# Substitutions in a minibinder for an Escherichia coli pilus chaperone

The target is a fimbria/pilus chaperone family protein from Escherichia coli.

Target sequence: KFIHTWLRFGEIMRGSLRTQPVIRVEAGQVQQVRFLLQATVPLQSEELKRVTFEGIPPKDDKSSRVTVSIRQDLPVLIHPASLPEERETWKFLEWRKNGDQIEISNPSNYVVRMTLQFKTLPSGKTGAINKTYFLPHTSTTTALTNATDTKVEFYPASRYGYRGNKYVTDLK

Starting minibinder: MSAKIELVIELDDGSSASLQLPLDESPPPNDPVVINKRGGGRATRVKPDPRLKRVDNEFWIIIDLRR

A model of the two together, with the target as the first chain:
Amino acid sequence: KFIHTWLRFGEIMRGSLRTQPVIRVEAGQVQQVRFLLQATVPLQSEELKRVTFEGIPPKDDKSSRVTVSIRQDLPVLIHPASLPEERETWKFLEWRKNGDQIEISNPSNYVVRMTLQFKTLPSGKTGAINKTYFLPHTSTTTALTNATDTKVEFYPASRYGYRGNKYVTDLK
Amino acid sequence: MSAKIELVIELDDGSSASLQLPLDESPPPNDPVVINKRGGGRATRVKPDPRLKRVDNEFWIIIDLRR
Repeated sequence: KFIHTWLRFGEIMRGSLRTQPVIRVEAGQVQQVRFLLQATVPLQSEELKRVTFEGIPPKDDKSSRVTVSIRQDLPVLIHPASLPEERETWKFLEWRKNGDQIEISNPSNYVVRMTLQFKTLPSGKTGAINKTYFLPHTSTTTALTNATDTKVEFYPASRYGYRGNKYVTDLK
Repeated sequence: MSAKIELVIELDDGSSASLQLPLDESPPPNDPVVINKRGGGRATRVKPDPRLKRVDNEFWIIIDLRR
């Protein structure tokens, strides 16, 4: 329990982290933190930004107790005005074999979400990705356990993060 | 009483939305917050359905700029 907490906050914009002030916030106080979103620039693809907040407890010089900060890291998805709604964005993913790897490409203008694990068929071997999302116009690679498999099976998610029904598509 | 932050996200047209978060304790997972420009930039929470599984433990703030 703290009498006050130091607040550090920030955002990552276009790969740059801004210098963050440290602000004292008293118990029972609500400290407003404002972010100006510049998403009215004509963008053609969704963007994913992150804002961070860190509560830093005051030093306790009279105890050997380690103080622990509390960090929150919140994703912010920006859907541009000109981009139509798409409810089944996972269908844009392209899954291609490349030797002992799978290349997974998102050629669309949408951030695509899915669970971390997938299966390749017919063998049923499990594959994995490092993040539950693919940014627009990006590719990633992961291991291919059975080179004769011809399909992938995974669980997509909506932009709200709720898992949908199992989806099967070609592994080309 | 705990310290809190009020996160305010301002759009270029002067509309804004806010969300309160605790600062000195771990929050429970928050529902996604949607800012829809068709609704005048007002934030709404997407209520959790306990029957739905989540893809991960992150809840995204979703800002939809369509008119």

All structures and outcomes here are computed rather than measured, with each effect inferred by comparing predicted interfaces.

## Trial 1: isoleucine 5 to leucine, aspartate 12 to tyrosine

Ile5, in the binder's first strand, rests against target Leu7, Val33 and Phe53, while binder loop residue Asp12 meets target Thr40. Once both substitutions are in the sequence, predicted affinity is about unchanged, so the starting design remains the incumbent, the best design so far.

Leu5 keeps target Val33 and Phe53 but loses Leu7, and Tyr12 meets target Ala39. A similarly sized aliphatic residue seems acceptable at position 5.

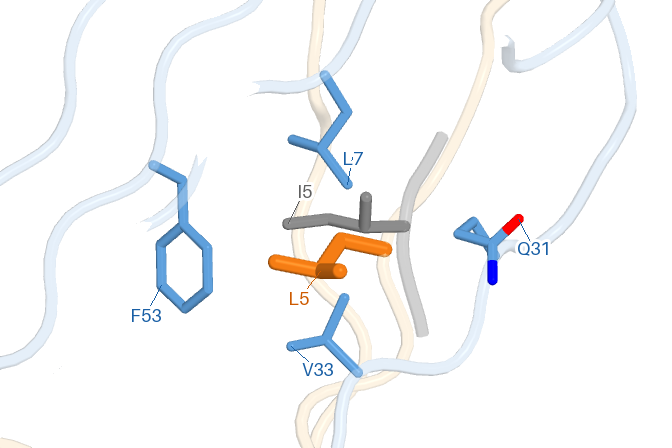
Isoleucine 5 to leucine, with the old side chain gray, the new one orange, and target Leu7, Gln31, Val33 and Phe53 blue. Throughout, dashed lines are the polar contacts of just the one model drawn; a bond that most other predictions lack is treated as absent in the text.

## Trial 2: leucine 21 to asparagine

Leu21, in the binder's second strand, only grazes target Phe53, Gln72 and Leu74. Asparagine here hardly moves predicted binding, and the incumbent stays. Asn21 still brushes target Gln72 and Leu74; such marginal contact may explain why a polar residue is tolerated.

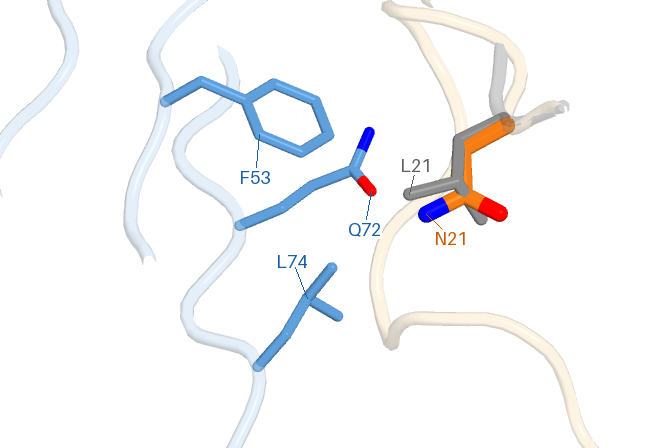
Leucine 21 to asparagine, with target Phe53, Gln72 and Leu74.

## Trial 3: lysine 4 to isoleucine, leucine 11 to isoleucine

In the binder's first strand, Lys4 pairs its backbone with target Gln29 and Gln31, and Leu11 touches target Leu37. Swapping in both isoleucines leaves predicted binding about equal, and neither is kept.

Ile4 retains the pairing and adds target Val30, while Ile11 eases away from target Leu37. Position 4 probably contributes mainly through its backbone.

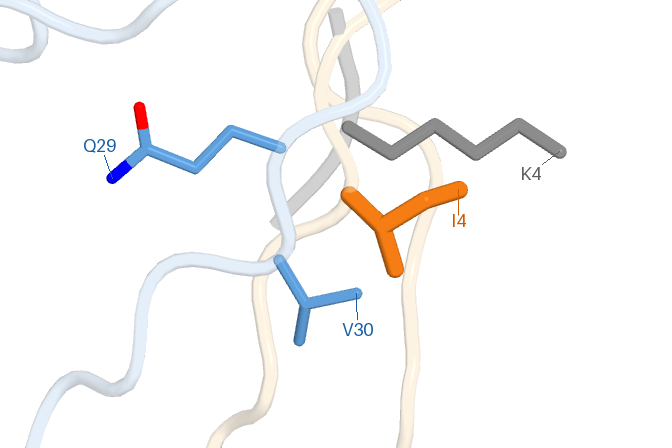
Lysine 4 to isoleucine, with target Gln29 and Val30.

## Trial 4: aspartate 12 to proline

Binder Asp12 lies just beyond the first strand, against target Thr40. Versus the incumbent, the proline variant is predicted to bind about equally well and is set aside. Pro12 only skims target Leu37, suggesting that the aspartate's contact matters little.

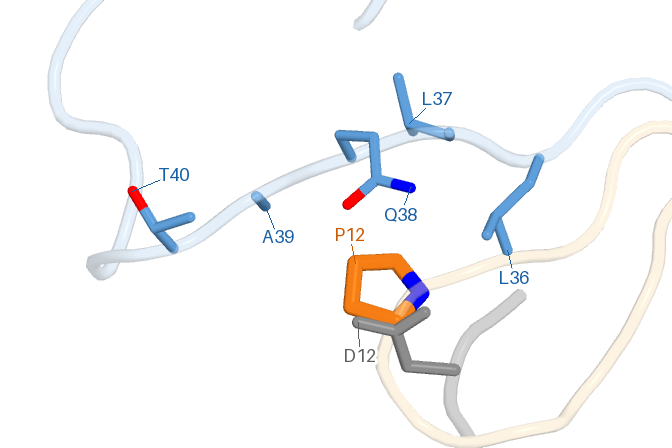
Aspartate 12 to proline, with target Leu36 through Thr40.

## Trial 5: glutamate 6 to tyrosine, valine 55 to histidine

Binder Glu6 pairs its backbone with target Gln31 and Val33. Binder loop residue Val55 nestles among target Met114, Thr115, Thr132, Ala157 and Gly161. Given both substitutions, predicted binding drops, and the incumbent stays.

Both positions keep their contacts. Tyr6 adds target Val30 and Gln32, and His55 hydrogen-bonds to the backbone of target Met114. These gains do not explain the drop; the larger, polar histidine may fit poorly, but neither change is tested alone.

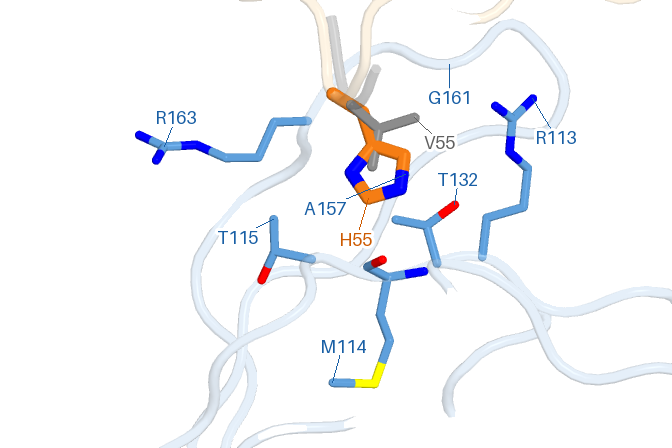
Valine 55 to histidine, with target residues including Met114, Thr115, Thr132, Ala157 and Gly161.

## Trial 6: glycine 39 to arginine

Gly39 sits in a binder loop without lasting target contact. If it becomes arginine, binding is expected to improve, and this variant becomes the incumbent.

Arg39 makes no lasting contact either, although binder Leu65 now reaches target Ile78. The contacts offer no direct explanation; replacing flexible glycine might steady the loop.

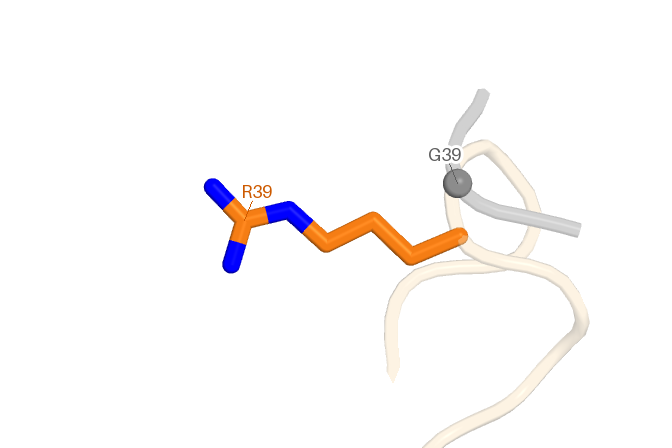
Glycine 39 to arginine, with no target residue near enough to draw.

## Trial 7: leucine 7 to aspartate, proline 48 to alanine

The binder's first-strand Leu7 lies against target Phe35 and Phe53, and its loop residue Pro48 touches target Tyr162. Once both substitutions are in, predicted affinity is far lower, and they are discarded.

Asp7 remains beside both phenylalanines, while Ala48 scarcely reaches the tyrosine. Burying a carboxylate strips it of water, and nonpolar rings offer little in return. That is the likelier cause, though losing the proline may contribute.

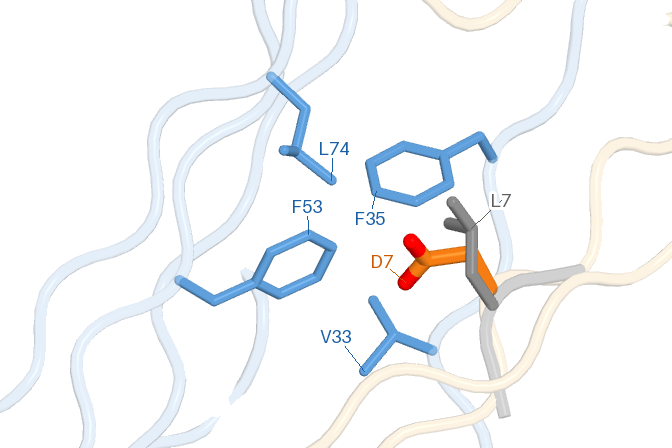
Leucine 7 to aspartate, with target Val33, Phe35, Phe53 and Leu74.

## Trial 8: arginine 54 to tyrosine, leucine 65 to tryptophan

In the binder's loops, Arg54 touches target Tyr162, and Leu65 contacts target Leu37, Ile78, Pro80 and Ala81. This pair of substitutions impairs predicted binding and is not kept.

Tyr54 still meets target Tyr162. Trp65 keeps its backbone bond to target His79 but loses target Leu37 and Ile78. The bulky indole may fit less well than leucine, although position 54 could share the responsibility.

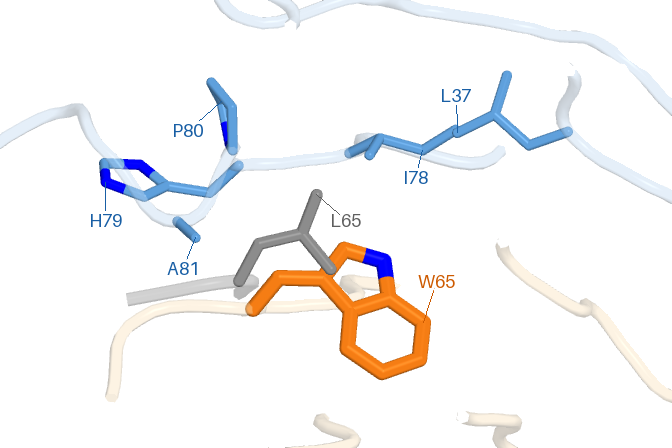
Leucine 65 to tryptophan, with target Leu37 and Ile78 through Ala81.

## Trial 9: isoleucine 61 to glutamate, arginine 66 to lysine

Ile61, in the binder's fourth strand, touches target Leu74 and Val76 and pairs its backbone with target Pro75 and Leu77. Binder Arg66 meets target His79 and Ala81 and forms a salt bridge with target Glu85. Swapping in glutamate and lysine leaves a far weaker predicted binder, so the incumbent stays.

The binder shifts on the target: Glu61 forms a salt bridge with target Arg71, and the Lys66 backbone bonds to target Thr67. A charge facing the nonpolar patch plausibly disrupts the original strand pairing, though the two effects cannot be separated.

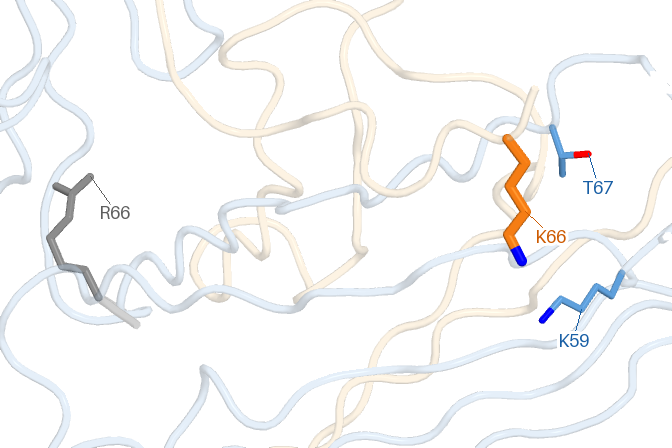
Arginine 66 to lysine, with the old binder laid onto the new pose beside target Lys59 and Thr67.

## Trial 10: valine 34 to isoleucine, phenylalanine 59 to glycine

Val34, in the binder's third strand, touches target Tyr160, while binder loop residue Phe59 only grazes target Pro75. Versus the incumbent, the double variant is predicted to be the stronger binder, and both substitutions carry forward.

Ile34 still meets target Tyr160, and Gly59 brushes target Leu74 and Pro75. The contacts change too little to explain the gain. Isoleucine may cover the ring better, or glycine may relax the loop.

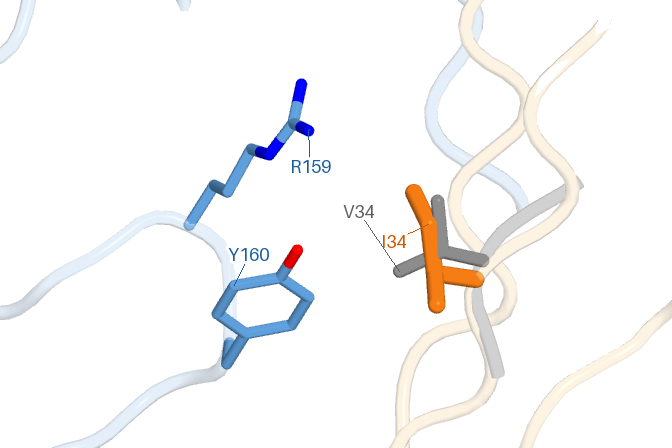
Valine 34 to isoleucine, with target Arg159 and Tyr160.

## Trial 11: leucine 19 to phenylalanine, arginine 54 to proline

Leu19, in the binder's second strand, has no persistent target contact, and binder Arg54 leans on target Tyr162. Given both substitutions, predicted binding rises, making this variant the incumbent.

Phe19 stays off the interface. Pro54 keeps target Tyr162, which gains a hydrogen bond from binder Asn30 and contact with binder Val46, while losing binder Pro48. Proline may hold the loop in a useful shape, or phenylalanine may adjust the binder's own packing.

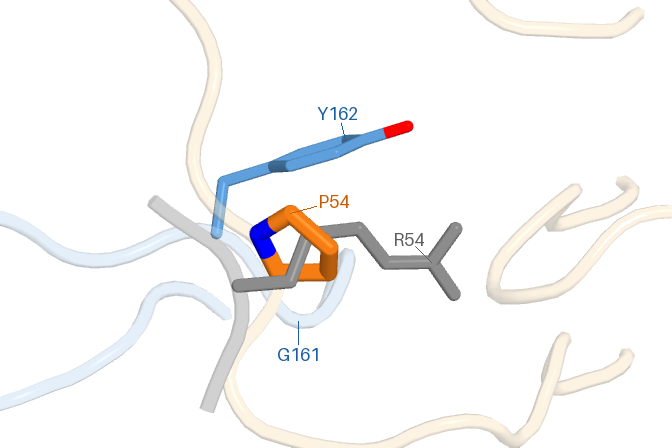
Arginine 54 to proline, with target Gly161 and Tyr162.

## Trial 12: isoleucine 9 to phenylalanine, aspartate 56 to tyrosine

The binder's first-strand Ile9 touches target Phe35. Its loop residue Asp56 forms a salt bridge with target Arg113 and a hydrogen bond with target Thr132. If both substitutions are made, binding is expected to be severely compromised, so neither is kept.

Phe9 retains target Phe35. Tyr56 lies against target Leu116 and Thr132 but makes neither polar bond. Losing those bonds is the likeliest cause, though extra bulk at position 9 may also cost something.

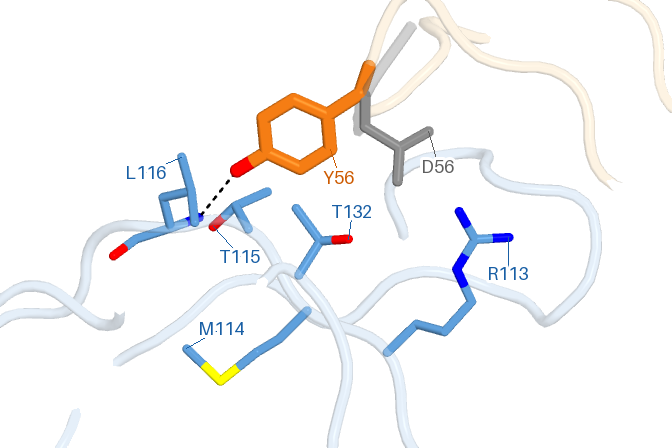
Aspartate 56 to tyrosine, with target Arg113 through Leu116 and Thr132.

## Trial 13: isoleucine 5 to threonine

Binder Ile5 contacts target Leu7, Val33 and Phe53. Once threonine is in the sequence, predicted affinity is lower, and the incumbent stays.

Thr5 hydrogen-bonds to the backbone of target Gln31 and keeps target Phe53, but loses the other nonpolar partners. The new bond apparently cannot repay that loss. With leucine tolerated earlier, this points to a need for hydrophobic surface here.

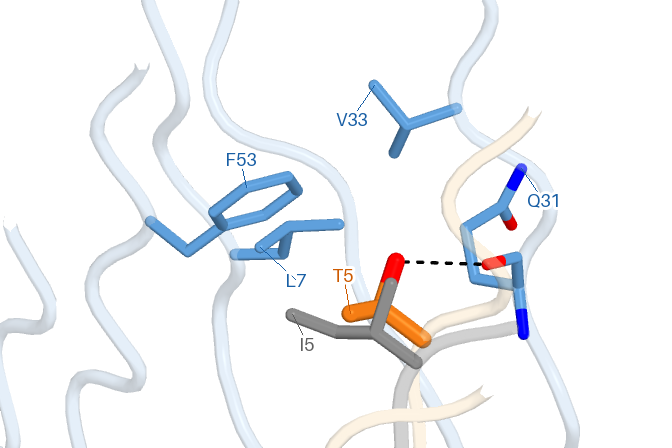
Isoleucine 5 to threonine, with target Leu7, Gln31, Val33 and Phe53.

## Trial 14: proline 54 to valine, leucine 65 to serine

Binder Pro54 touches target Tyr162, and binder Leu65 contacts target Leu37, Pro80 and Ala81. Together these substitutions greatly impair predicted binding and are discarded.

Val54 keeps target Tyr162, but binder Asn30, Pro32 and Val46 lose it. Ser65 adds a hydrogen bond to the backbone of target His79 while giving up target Leu37 and Pro80. A looser loop, reduced nonpolar contact or both could be responsible.

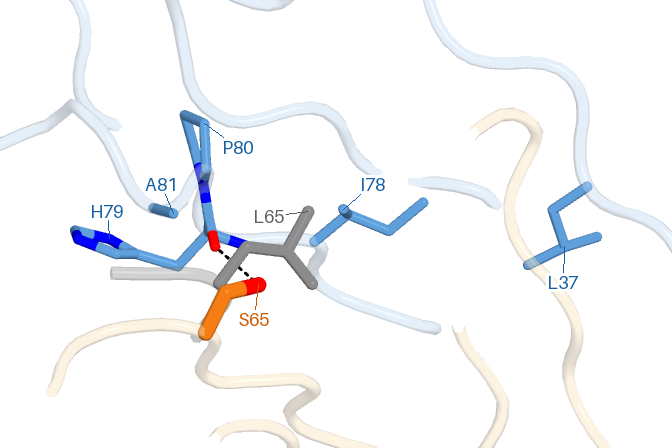
Leucine 65 to serine, with target Leu37 and Ile78 through Ala81.

## Trial 15: isoleucine 5 to tryptophan, asparagine 30 to isoleucine

Binder Ile5 sits against target Leu7, Val33 and Phe53, and binder loop residue Asn30 hydrogen-bonds to target Tyr162. Swapping in tryptophan and isoleucine leaves a weaker predicted binder, so the incumbent stays.

Trp5 adds target Glu54, and Ile30 trades the hydrogen bond for contact with target Leu74. Binder Ser2 loses its backbone bond to target Gly28, and binder Leu23 loses target Val25 and Gly55. Tryptophan may crowd its neighbors, though removing the asparagine could matter too.

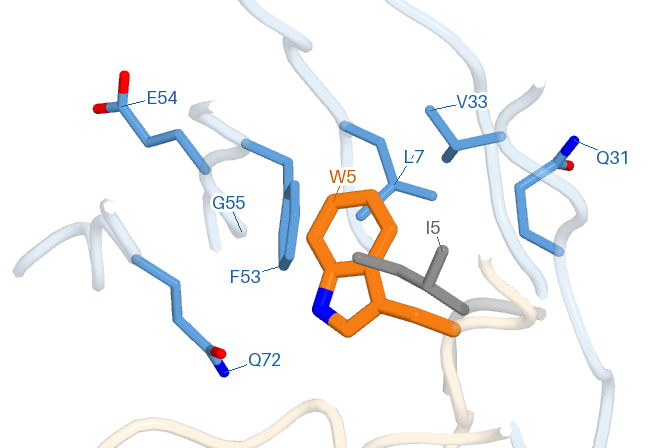
Isoleucine 5 to tryptophan, with target residues including Leu7, Val33, Phe53 and Glu54.

## Trial 16: aspartate 12 to proline, lysine 53 to glutamate

Binder Asp12 now only skims target Leu37 and Ala39. Binder loop residue Lys53 lies along target Arg163, their backbones hydrogen-bonded. Versus the incumbent, this variant is predicted to bind about equally well and is not adopted.

Pro12 meets target Leu37, and Glu53 adds a salt bridge with target Arg163. The charge pair brings no evident gain, perhaps because water competes for it or because binder Pro32 and Val46 lose target Tyr162.

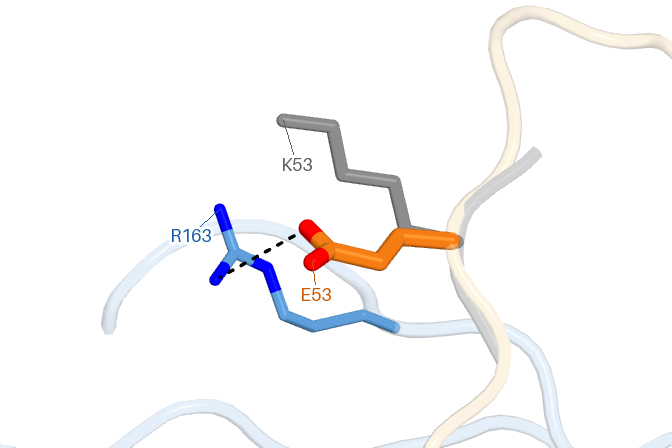
Lysine 53 to glutamate, with target Arg163.

## Trial 17: glutamate 6 to arginine, proline 32 to valine

Binder Glu6 pairs with the target backbone and touches target Gln32, while binder loop residue Pro32 rests on target Tyr162. Given both substitutions, predicted binding drops, and the incumbent stays.

Arg6 preserves the glutamate's contacts. Val32 moves to target Tyr160, and binder Asn30 and Val46 also lose target Tyr162. Loop rearrangement is a plausible cause, but both variants replacing Glu6 fare worse, so that position may matter too.

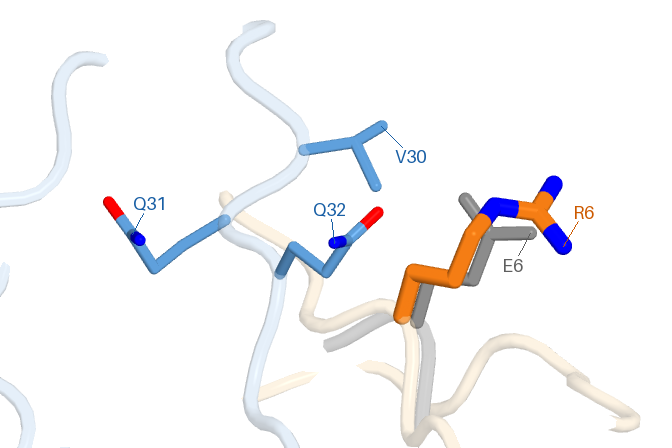
Glutamate 6 to arginine, with target Val30, Gln31 and Gln32.

## The substitutions carried forward

The best design overall is the incumbent from trial 11, predicted to bind far better than the start. It carries glycine 39 to arginine, valine 34 to isoleucine, phenylalanine 59 to glycine, leucine 19 to phenylalanine and arginine 54 to proline.

Final sequence: MSAKIELVIELDDGSSASFQLPLDESPPPNDPVIINKRRGGRATRVKPDPRLKPVDNEGWIIIDLRR

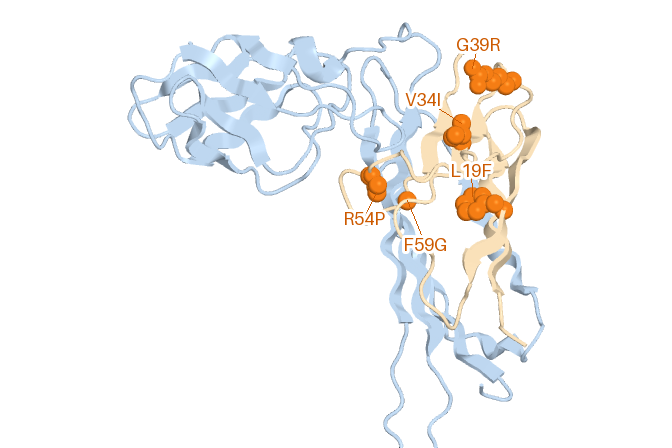
The final complex, with the target pale blue, the binder pale orange and side chains that differ from the start as orange spheres.

The predictions favor a binder that pairs its first strand with the target backbone from Gln29 to Leu37, and its fourth strand and tail with target Pro75 to His79. Medium-sized aliphatic side chains suit binder positions 5 and 7 near target Val33, Phe35 and Phe53, position 61 against target Leu74 and Val76, and position 65 beside target Pro80.

In the binder's loop before the fourth strand, the favored arrangement has Pro54 against target Tyr162, compact Val55 beside target Met114, and acidic Asp56 paired with target Arg113. Binder Trp60 and the salt bridges from binder Glu10, Glu58 and Asp64 also line the modelled interface, but are never varied. Binder Arg39 is favored without direct contact, whereas Phe19, Ile34, Pro54 and Gly59 are supported only in pairs. Positions 4, 11, 12, 21 and 53 tolerate the replacements tried.

The predictions argue against charge at binder positions 7 and 61, small polar or very bulky residues at 5 and 65, histidine at 55, and loss of the carboxylate at 56. Only threonine at position 5 is tested alone; the other cautions are inferred from paired substitutions.